# Nanobody substitutions against a Sharpea DtxR-family repressor

The target is an iron (metal) dependent repressor of the DtxR family from Sharpea, possibly a single domain of it.

Target sequence: MEERHLTESEEDYLESVLMITKEKGVCHSVDIVNHLQHRKSSVSVALSKLEEKGYLRKEGRDIILSDAGMKAAMHVYERHLFFKNTLMELGIDENQAEEEACAIEHDISDDTFRRIQARVQELRGEQ

Starting nanobody (both chains are numbered sequentially): EVQLVESGGGVVQPGGSLRLSCVASRIISSLNFMAWYRQTPGNQRDWLATIVPRMPDSYADSVKGRFTVSRDNAKNTVYLQMNSLRPEDTALYYCRDLWTNYWGQGTLVTVSS

This is the structural model for those sequences.
């Protein structure tokens, strides 16, 4: 069964807010436009919907994750980091690993992700 | 009750080191998403570094290799270790809780001979 209330697109927006804020100390809508390469109007609509759903708020031009938004963003980012690092360990260059991690992170269920994560951890611990 | 309090600023010679502290009050539980900034007179606050749990720390290019963030959850404290200080590092230094958007009051760092 689907375990989440967010679309893949919505998860991408929340992860983007987290990553931009982490890397720049602030997140504005233009940063999301540049990060996701989406049209300004699409970004504006997506942010308004996420604010209505309680995942973020706007304080002036600053876009701030709520507790729910932070939890969702961290969950997506955890998957991203896991796949990127795992691909790099297999010898995939960083740019390709980044691109492929982004593609993979939305396509698996949370249960499948946790099972993969646990098995990889077990194999690393044996080595 | 003040929610974030920076300390550890002072006067130091070029090449010296300082360690700044940011202590959160007991009403803040979100030391997990914290950042450091600095501000010189007449300018906007410049982001320096971010600490987030289970993620790599992030640094502005101007301070990479010289500044390190860390935290002590038992003390509700985030630190900024500043090494190899330069006169251009002279500024008022702030911590910020990126989750609640609270700022500290700042601590002054002066780098001069």
């Amino acid at each position: 069964m689907e375990e989440r209330h967010l679309t893949e697109s919505e998860e991408d927006y929340l992860e983007s807010v987290l990553m931009i804020t982490k890397e720049k100390g602030v997140c504005h809508s233009v940063d999301i436009v540049n990060h996701l390469q989406h049209r300004k109007s699409s970004v504006s609509v997506a942010l308004s919907k996420l604010e209505e759903k309680g995942y973020l708020r706007k304080e002036g031009r600053d876009i701030i994750l709520s507790d729910a938004g932070m939890k969702a963003a961290m969950h997506v980012y955890e998957r991203h980091l896991f796949f990127k690092n795992t691909l790099m360990e297999l010898g995939i260059d960083e740019n390709q690993a980044e691109e492929e991690a982004c593609a993979i992170e939305h396509d698996i269920s949370d249960d499948t992700f946790r099972r993969i994560q646990a098995r990889v951890q077990e194999l690393r611990g044996e080595q | 009750e003040v929610q974030l309090v920076e300390s550890g600023g002072g006067v130091v010679q070029p090449g010296g080191s300082l360690r700044l502290s940011c202590v959160a009050s007991r009403i803040i539980s979100s030391l997990n998403f914290m950042a450091w900034y600095r501000q010189t007179p007449g300018n906007q606050r410049d982001w320096l570094a971010t600490i987030v749990p289970r993620m790599p720390d992030s640094y502005a290019d101007s301070v990479k290799g010289r500044f390190t963030v860390s935290r002590d959850n038992a003390k509700n404290t985030v630190y900024l270790q500043m090494n190899s200080l330069r006169p251009e590092d002279t500024a008022l230094y702030y911590c910020r809780d990126l989750w609640t958007n609270y700022w500290g009051q700042g601590t002054l760092v002066t780098v001069s001979s």

All structures and binding effects here are computational predictions, not experimental measurements.

Trial 1. T50D changes a CDR2 threonine that lies against target K22 and hydrogen-bonds to its backbone. With this substitution, the complex is predicted to form far less readily than with the starting design, which remains the current lead. No reliable binding mode emerges. Aspartate may be poorly tolerated so close to backbone carbonyls, despite the nearby lysine.

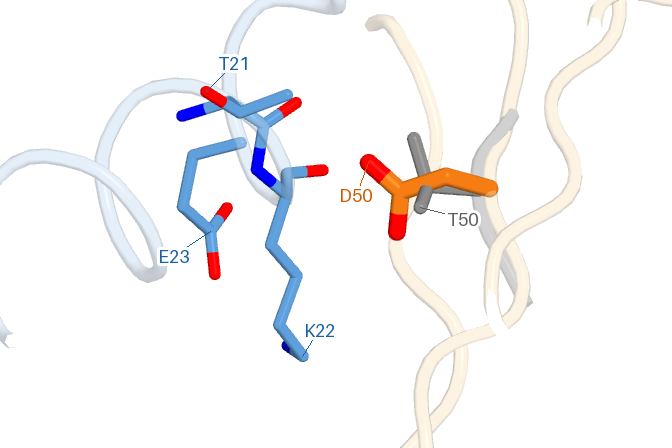
T50D overlaid on the earlier pose near target T21, K22 and E23, with the old side chain gray, the new one orange and target residues blue. Dashes in these pictures mark polar contacts in a single prediction; the description keeps to bonds found in a majority of the models.

Trial 2. F33W/S58Y changes CDR1's F33, which contacts target L18, T21, K22 and M70, and CDR2's S58, which hydrogen-bonds to target K22 and E23. Where both are made, predicted affinity slips. The binder's placement becomes uncertain, and either larger ring could be crowding the interface.

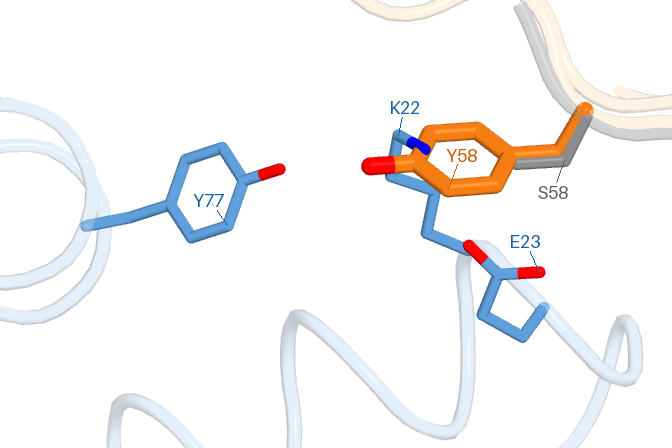
S58Y overlaid on the earlier pose near target K22, E23 and Y77.

Trial 3. T50Q/S58Y replaces two small hydroxyl residues that hydrogen-bond to target K22. The pair is predicted to strongly disfavor binding. No dependable complex is modelled, perhaps because longer side chains hold CDR2 away from the target.

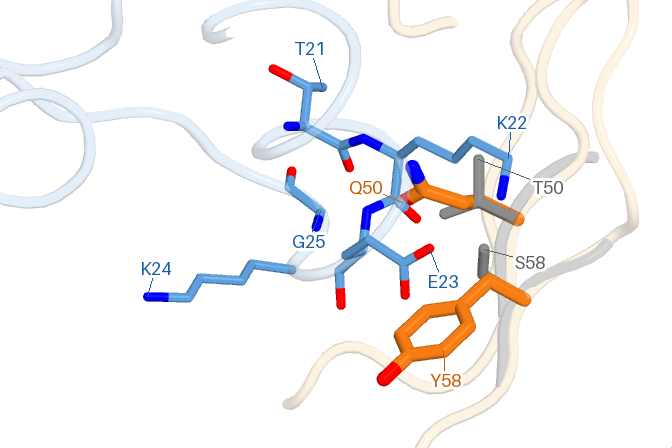
T50Q/S58Y overlaid on the earlier pose near target T21 through G25.

Trial 4. L98D/W99T alters CDR3, where L98 rests on target T21 and W99 on target D67 and M70. With both, the complex is expected to form less readily. Its geometry is left unresolved. Lost nonpolar surface is a plausible cause, though the two effects cannot be separated.

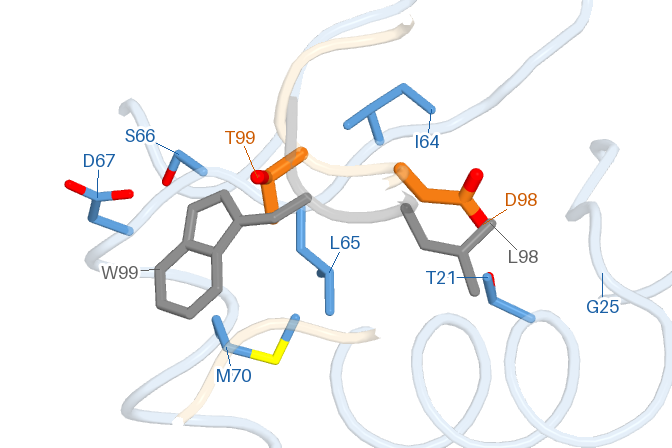
L98D/W99T overlaid on the earlier pose near target T21, G25, D67 and M70.

Trial 5. V52I enlarges a CDR2 valine that touches target M74. Predicted affinity is about preserved, and the substitution is not kept. I52 meets target K22 instead, while binder M55 loses target L18 and K22, so the extra methyl seems merely to redistribute packing.

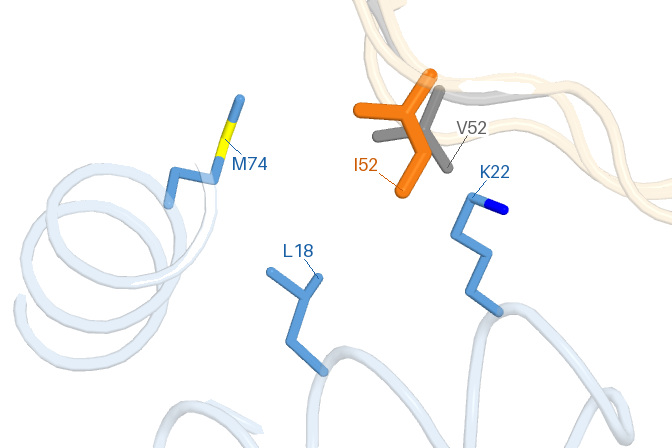
V52I with target L18, K22 and M74.

Trial 6. M55R replaces a CDR2 methionine nestled among target L18, K22, M74 and Y77. The substitution is predicted to strongly disfavor binding. No trustworthy arrangement results, probably because a positive charge suits neither this largely hydrophobic patch nor its lysine.

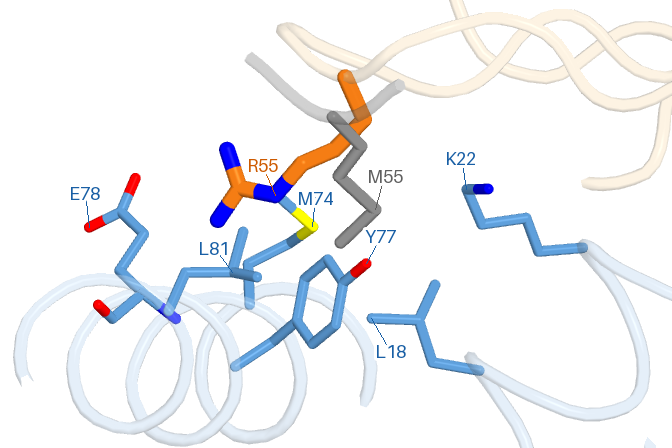
M55R with target L18, K22, M74 and Y77.

Trial 7. R54G removes a CDR2 side chain that only grazes target M74 and E78. The complex is predicted to form more readily, and this variant becomes the current lead. G54 brushes target Y77, and binder W99 loses target M70. These contacts do not explain the gain; glycine may let the loop turn more comfortably.

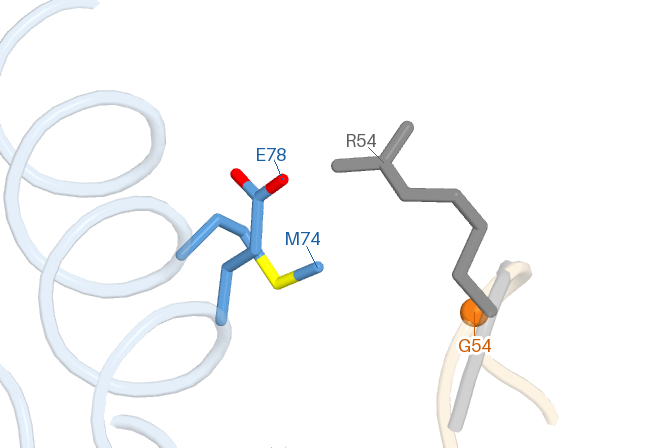
R54G with target M74 and E78.

Trial 8. S58N changes the serine that, in the current lead, sits against target K22 and hydrogen-bonds to it. Predicted affinity falls sharply. The binder finds no convincing position. Asparagine can also hydrogen-bond, so serine's size and geometry probably matter as well as its polarity.

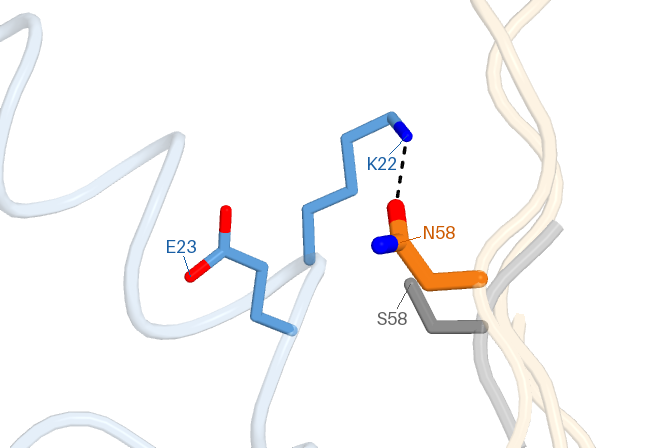
S58N with target K22 and E23.

Trial 9. D57T replaces a CDR2 aspartate in marginal contact with target K22. It is predicted to disfavor binding. T57 makes no persistent target contact, although binder V52 gains K22. The aspartate may offer longer-range attraction to that lysine.

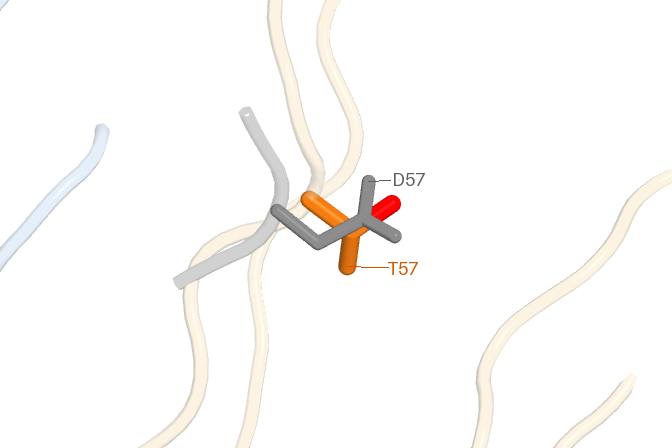
D57T, with no target residue close enough to be drawn.

Trial 10. P56I replaces a CDR2 proline whose backbone hydrogen-bonds to target K22. The complex is expected to form less readily. That bond survives, so the contacts give no explanation. Proline's rigidity may help hold the loop in shape.

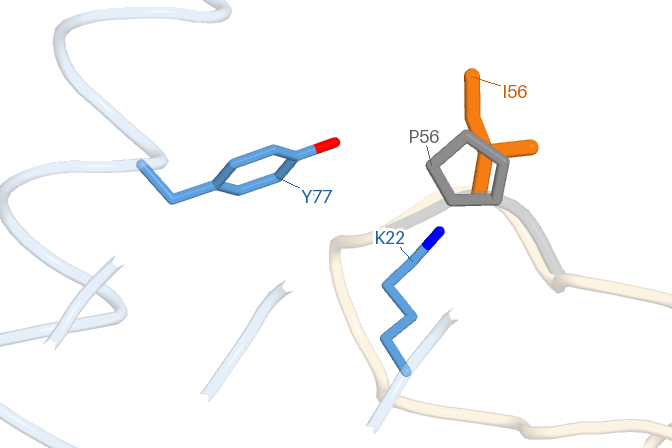
P56I with target K22 and Y77.

Trial 11. F33P/P53I removes the ring lying against target L18, T21, K22 and M70, along with a CDR2 proline that skims target M74. Predicted affinity climbs, and the pair enters the current lead. P33 retains only M70, and I53 still just reaches M74. Binder V52 gains target K22, binder L98 gains target G25, and binder N101 adds a hydrogen bond to target D62, while binder R96 loses its bond to the G25 backbone. The loops may settle better, but neither substitution can be credited alone.

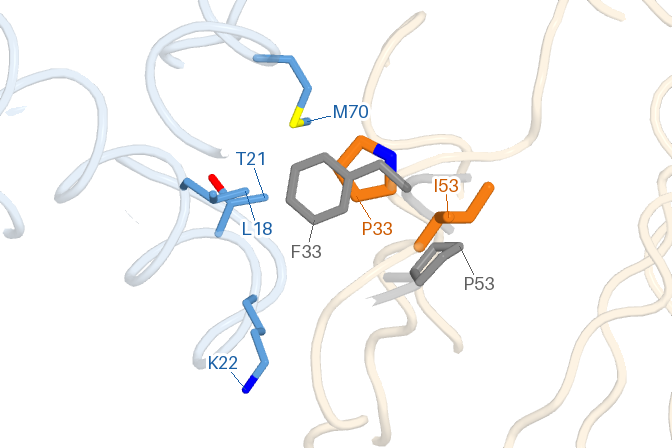
F33P/P53I with target L18, T21, K22 and M70.

Trial 12. W99R replaces a tryptophan that now touches and hydrogen-bonds to target D67, while its backbone bonds to target R57. The substitution is predicted to favor binding and joins the current lead. R99 keeps the backbone bond and forms a salt bridge with D67, and binder L31 gains target K71. The charge pairing plausibly helps, despite the like charge of R57 nearby.

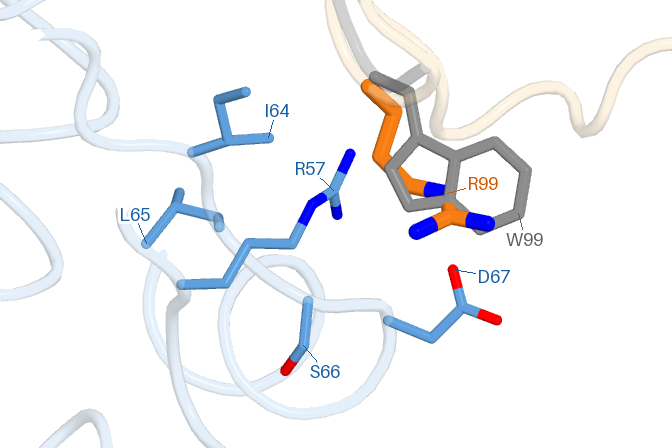
W99R with target R57, L65 and D67.

Trial 13. R99I removes the arginine paired with target D67. The complex is predicted to form about as readily, and R99 stays. I99 keeps the backbone bond to target R57 and leans on target L65 and M70, while the contacts from binder L98 to target G25 and binder N101 to target D62 disappear. Nonpolar packing and relief from R57's charge apparently offset the losses, so the salt bridge looks dispensable.

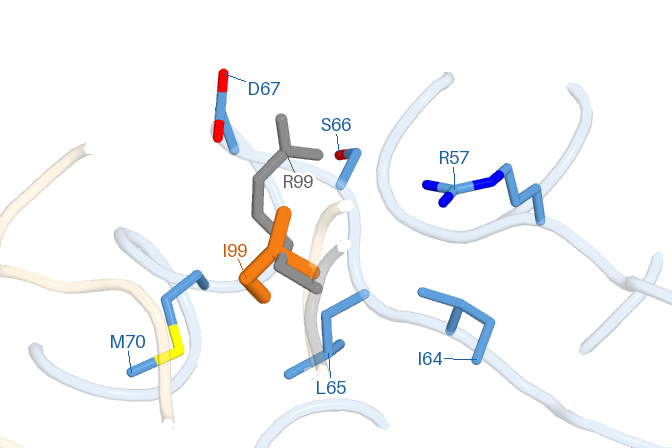
R99I with target R57, L65, D67 and M70.

Trial 14. S58F puts an aromatic ring in place of the hydroxyl bonded to target K22. Predicted affinity drops steeply. No credible docking is found. Phenylalanine cannot make that bond and is probably too bulky here.

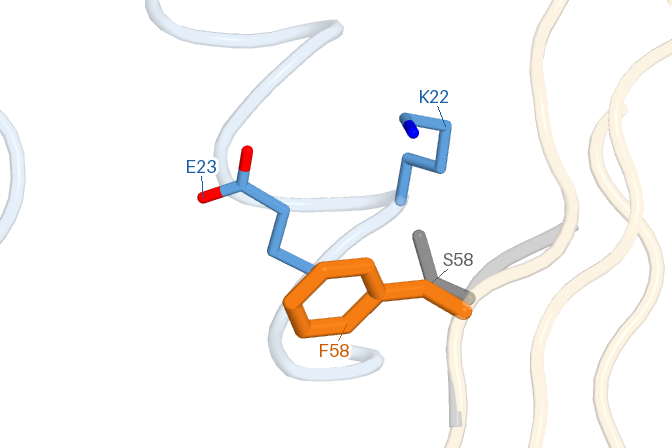
S58F with target K22 and E23.

Trial 15. G54I/N101L changes the glycine at the edge of target Y77 and a CDR3 asparagine that hydrogen-bonds to target E59 and D62 and touches target I64. Together they are predicted to disfavor binding. I54 reaches target M74 and L101 lies against E59 and I64, but the hydrogen bonds vanish. Binder R96 also loses its salt bridge to D62, and binder R99 its packing against target D67. Either lost polar contacts or a stiffer CDR2 could be responsible.

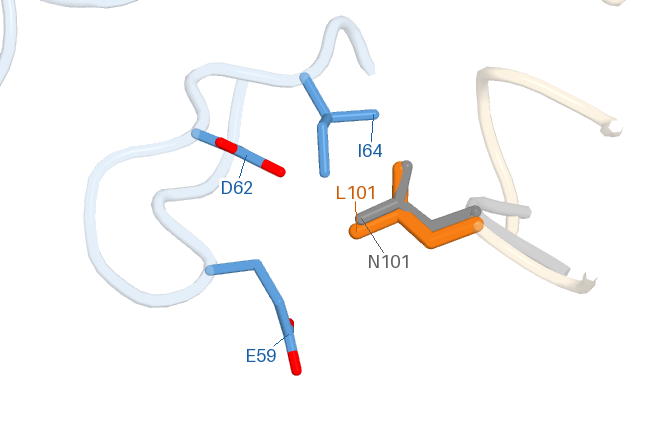
N101L with target E59, D62 and I64.

Trial 16. L98A/T100S trims the leucine covering target T21 and G25 and a CDR3 threonine that grazes target R57. The complex is expected to form less readily. Both smaller residues make only faint contact. Binder R96 gains target G25 and V26, but binder L31 loses target K71 and binder P33 trades target M70 for T21. Reduced leucine packing is a likely contributor, though it is not tested alone.

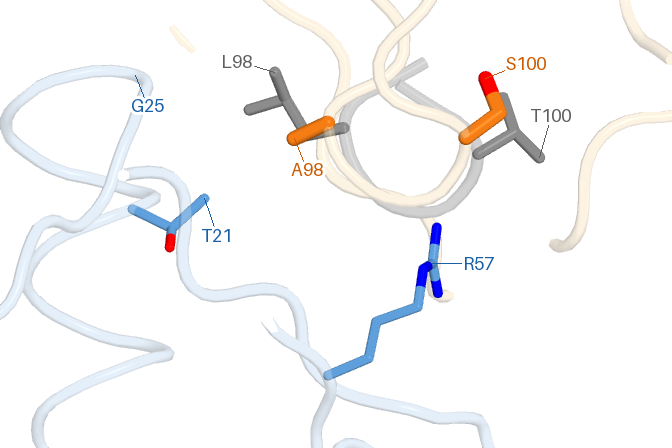
L98A/T100S with target T21, G25 and R57.

Trial 17. S58P replaces the serine bonded to target K22 with a rigid ring. Predicted affinity declines severely. The complex cannot be modelled with confidence. Proline lacks the hydroxyl and may also distort the backbone.

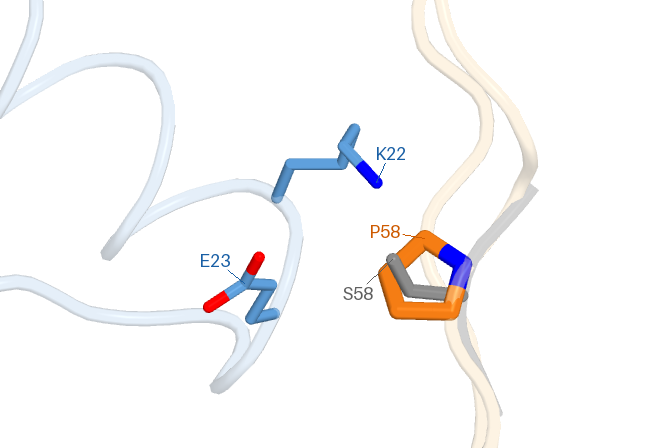
S58P overlaid on the earlier pose near target K22 and E23.

Trial 18. T50N/L98D changes the threonine bonded to the backbone of target K22 and the leucine against target T21 and G25. The pair is predicted to strongly disfavor binding. No clear binding mode remains. An ill-fitting amide, a charge at a packing site, or both may be the cause.

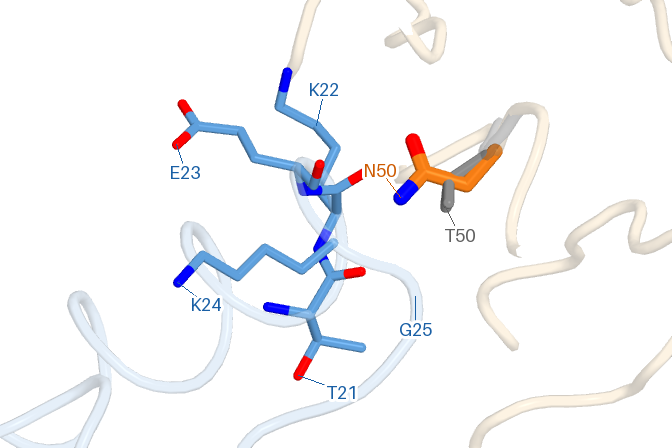
T50N overlaid on the earlier pose near target T21 through G25.

Trial 19. T50I/S58D replaces both hydroxyl residues that hydrogen-bond to target K22. The complex is predicted to form far less readily. I50 touches K22 without the bond, D58 only skirts K22 and target Y77, and the binder shifts. Its framework Y37 moves its hydrogen bond from the target G25 backbone to that of K22, and framework W47 loses target K24. The hydroxyls probably help fix the binder's position.

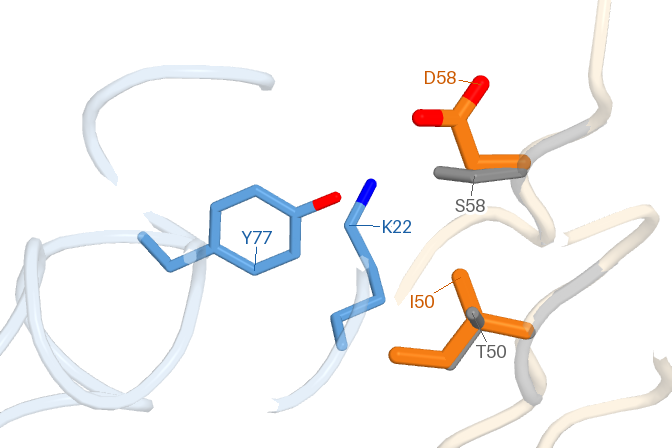
T50I/S58D near target K22 and Y77, with the old binder overlaid on the new pose.

The best design is the lead from trial 12, carrying F33P/P53I/R54G/W99R. It is predicted to bind far better than the starting nanobody, with a confidently modelled interface.

Final sequence: EVQLVESGGGVVQPGGSLRLSCVASRIISSLNPMAWYRQTPGNQRDWLATIVIGMPDSYADSVKGRFTVSRDNAKNTVYLQMNSLRPEDTALYYCRDLRTNYWGQGTLVTVSS

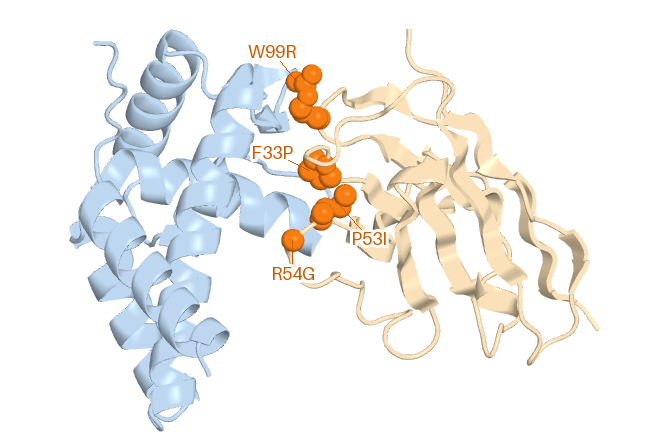
The final complex, with the target pale blue, the binder pale orange and side chains that differ from the start as orange spheres.

The predictions favor a binder built around target K22, with small hydroxyl side chains at binder T50 and S58 and proline at 56. Every variant that changes 50 or 58 fares worse, although only T50D, S58N, S58F and S58P isolate those positions. Binder M55 suits the largely hydrophobic patch of target L18, M19, M74 and Y77. Framework Y37 and W47, never varied, hold target E23 through G25.

In CDR3, the predictions favor leucine at 98 against target T21 and G25, with R96 and N101 offering charge and hydrogen bonds to the acidic patch of target E59 and D62. Position 99 accepts either arginine toward target D67 or isoleucine toward target L65 and M70. Elsewhere, the preferred residues are glycine at 54, aspartate at 57, valine or isoleucine at 52, and P33 together with I53. The predictions argue against replacing the hydroxyls at 50 and 58 or putting arginine at 55 and, from paired substitutions only, against a small or acidic residue at 98 or leucine at 101.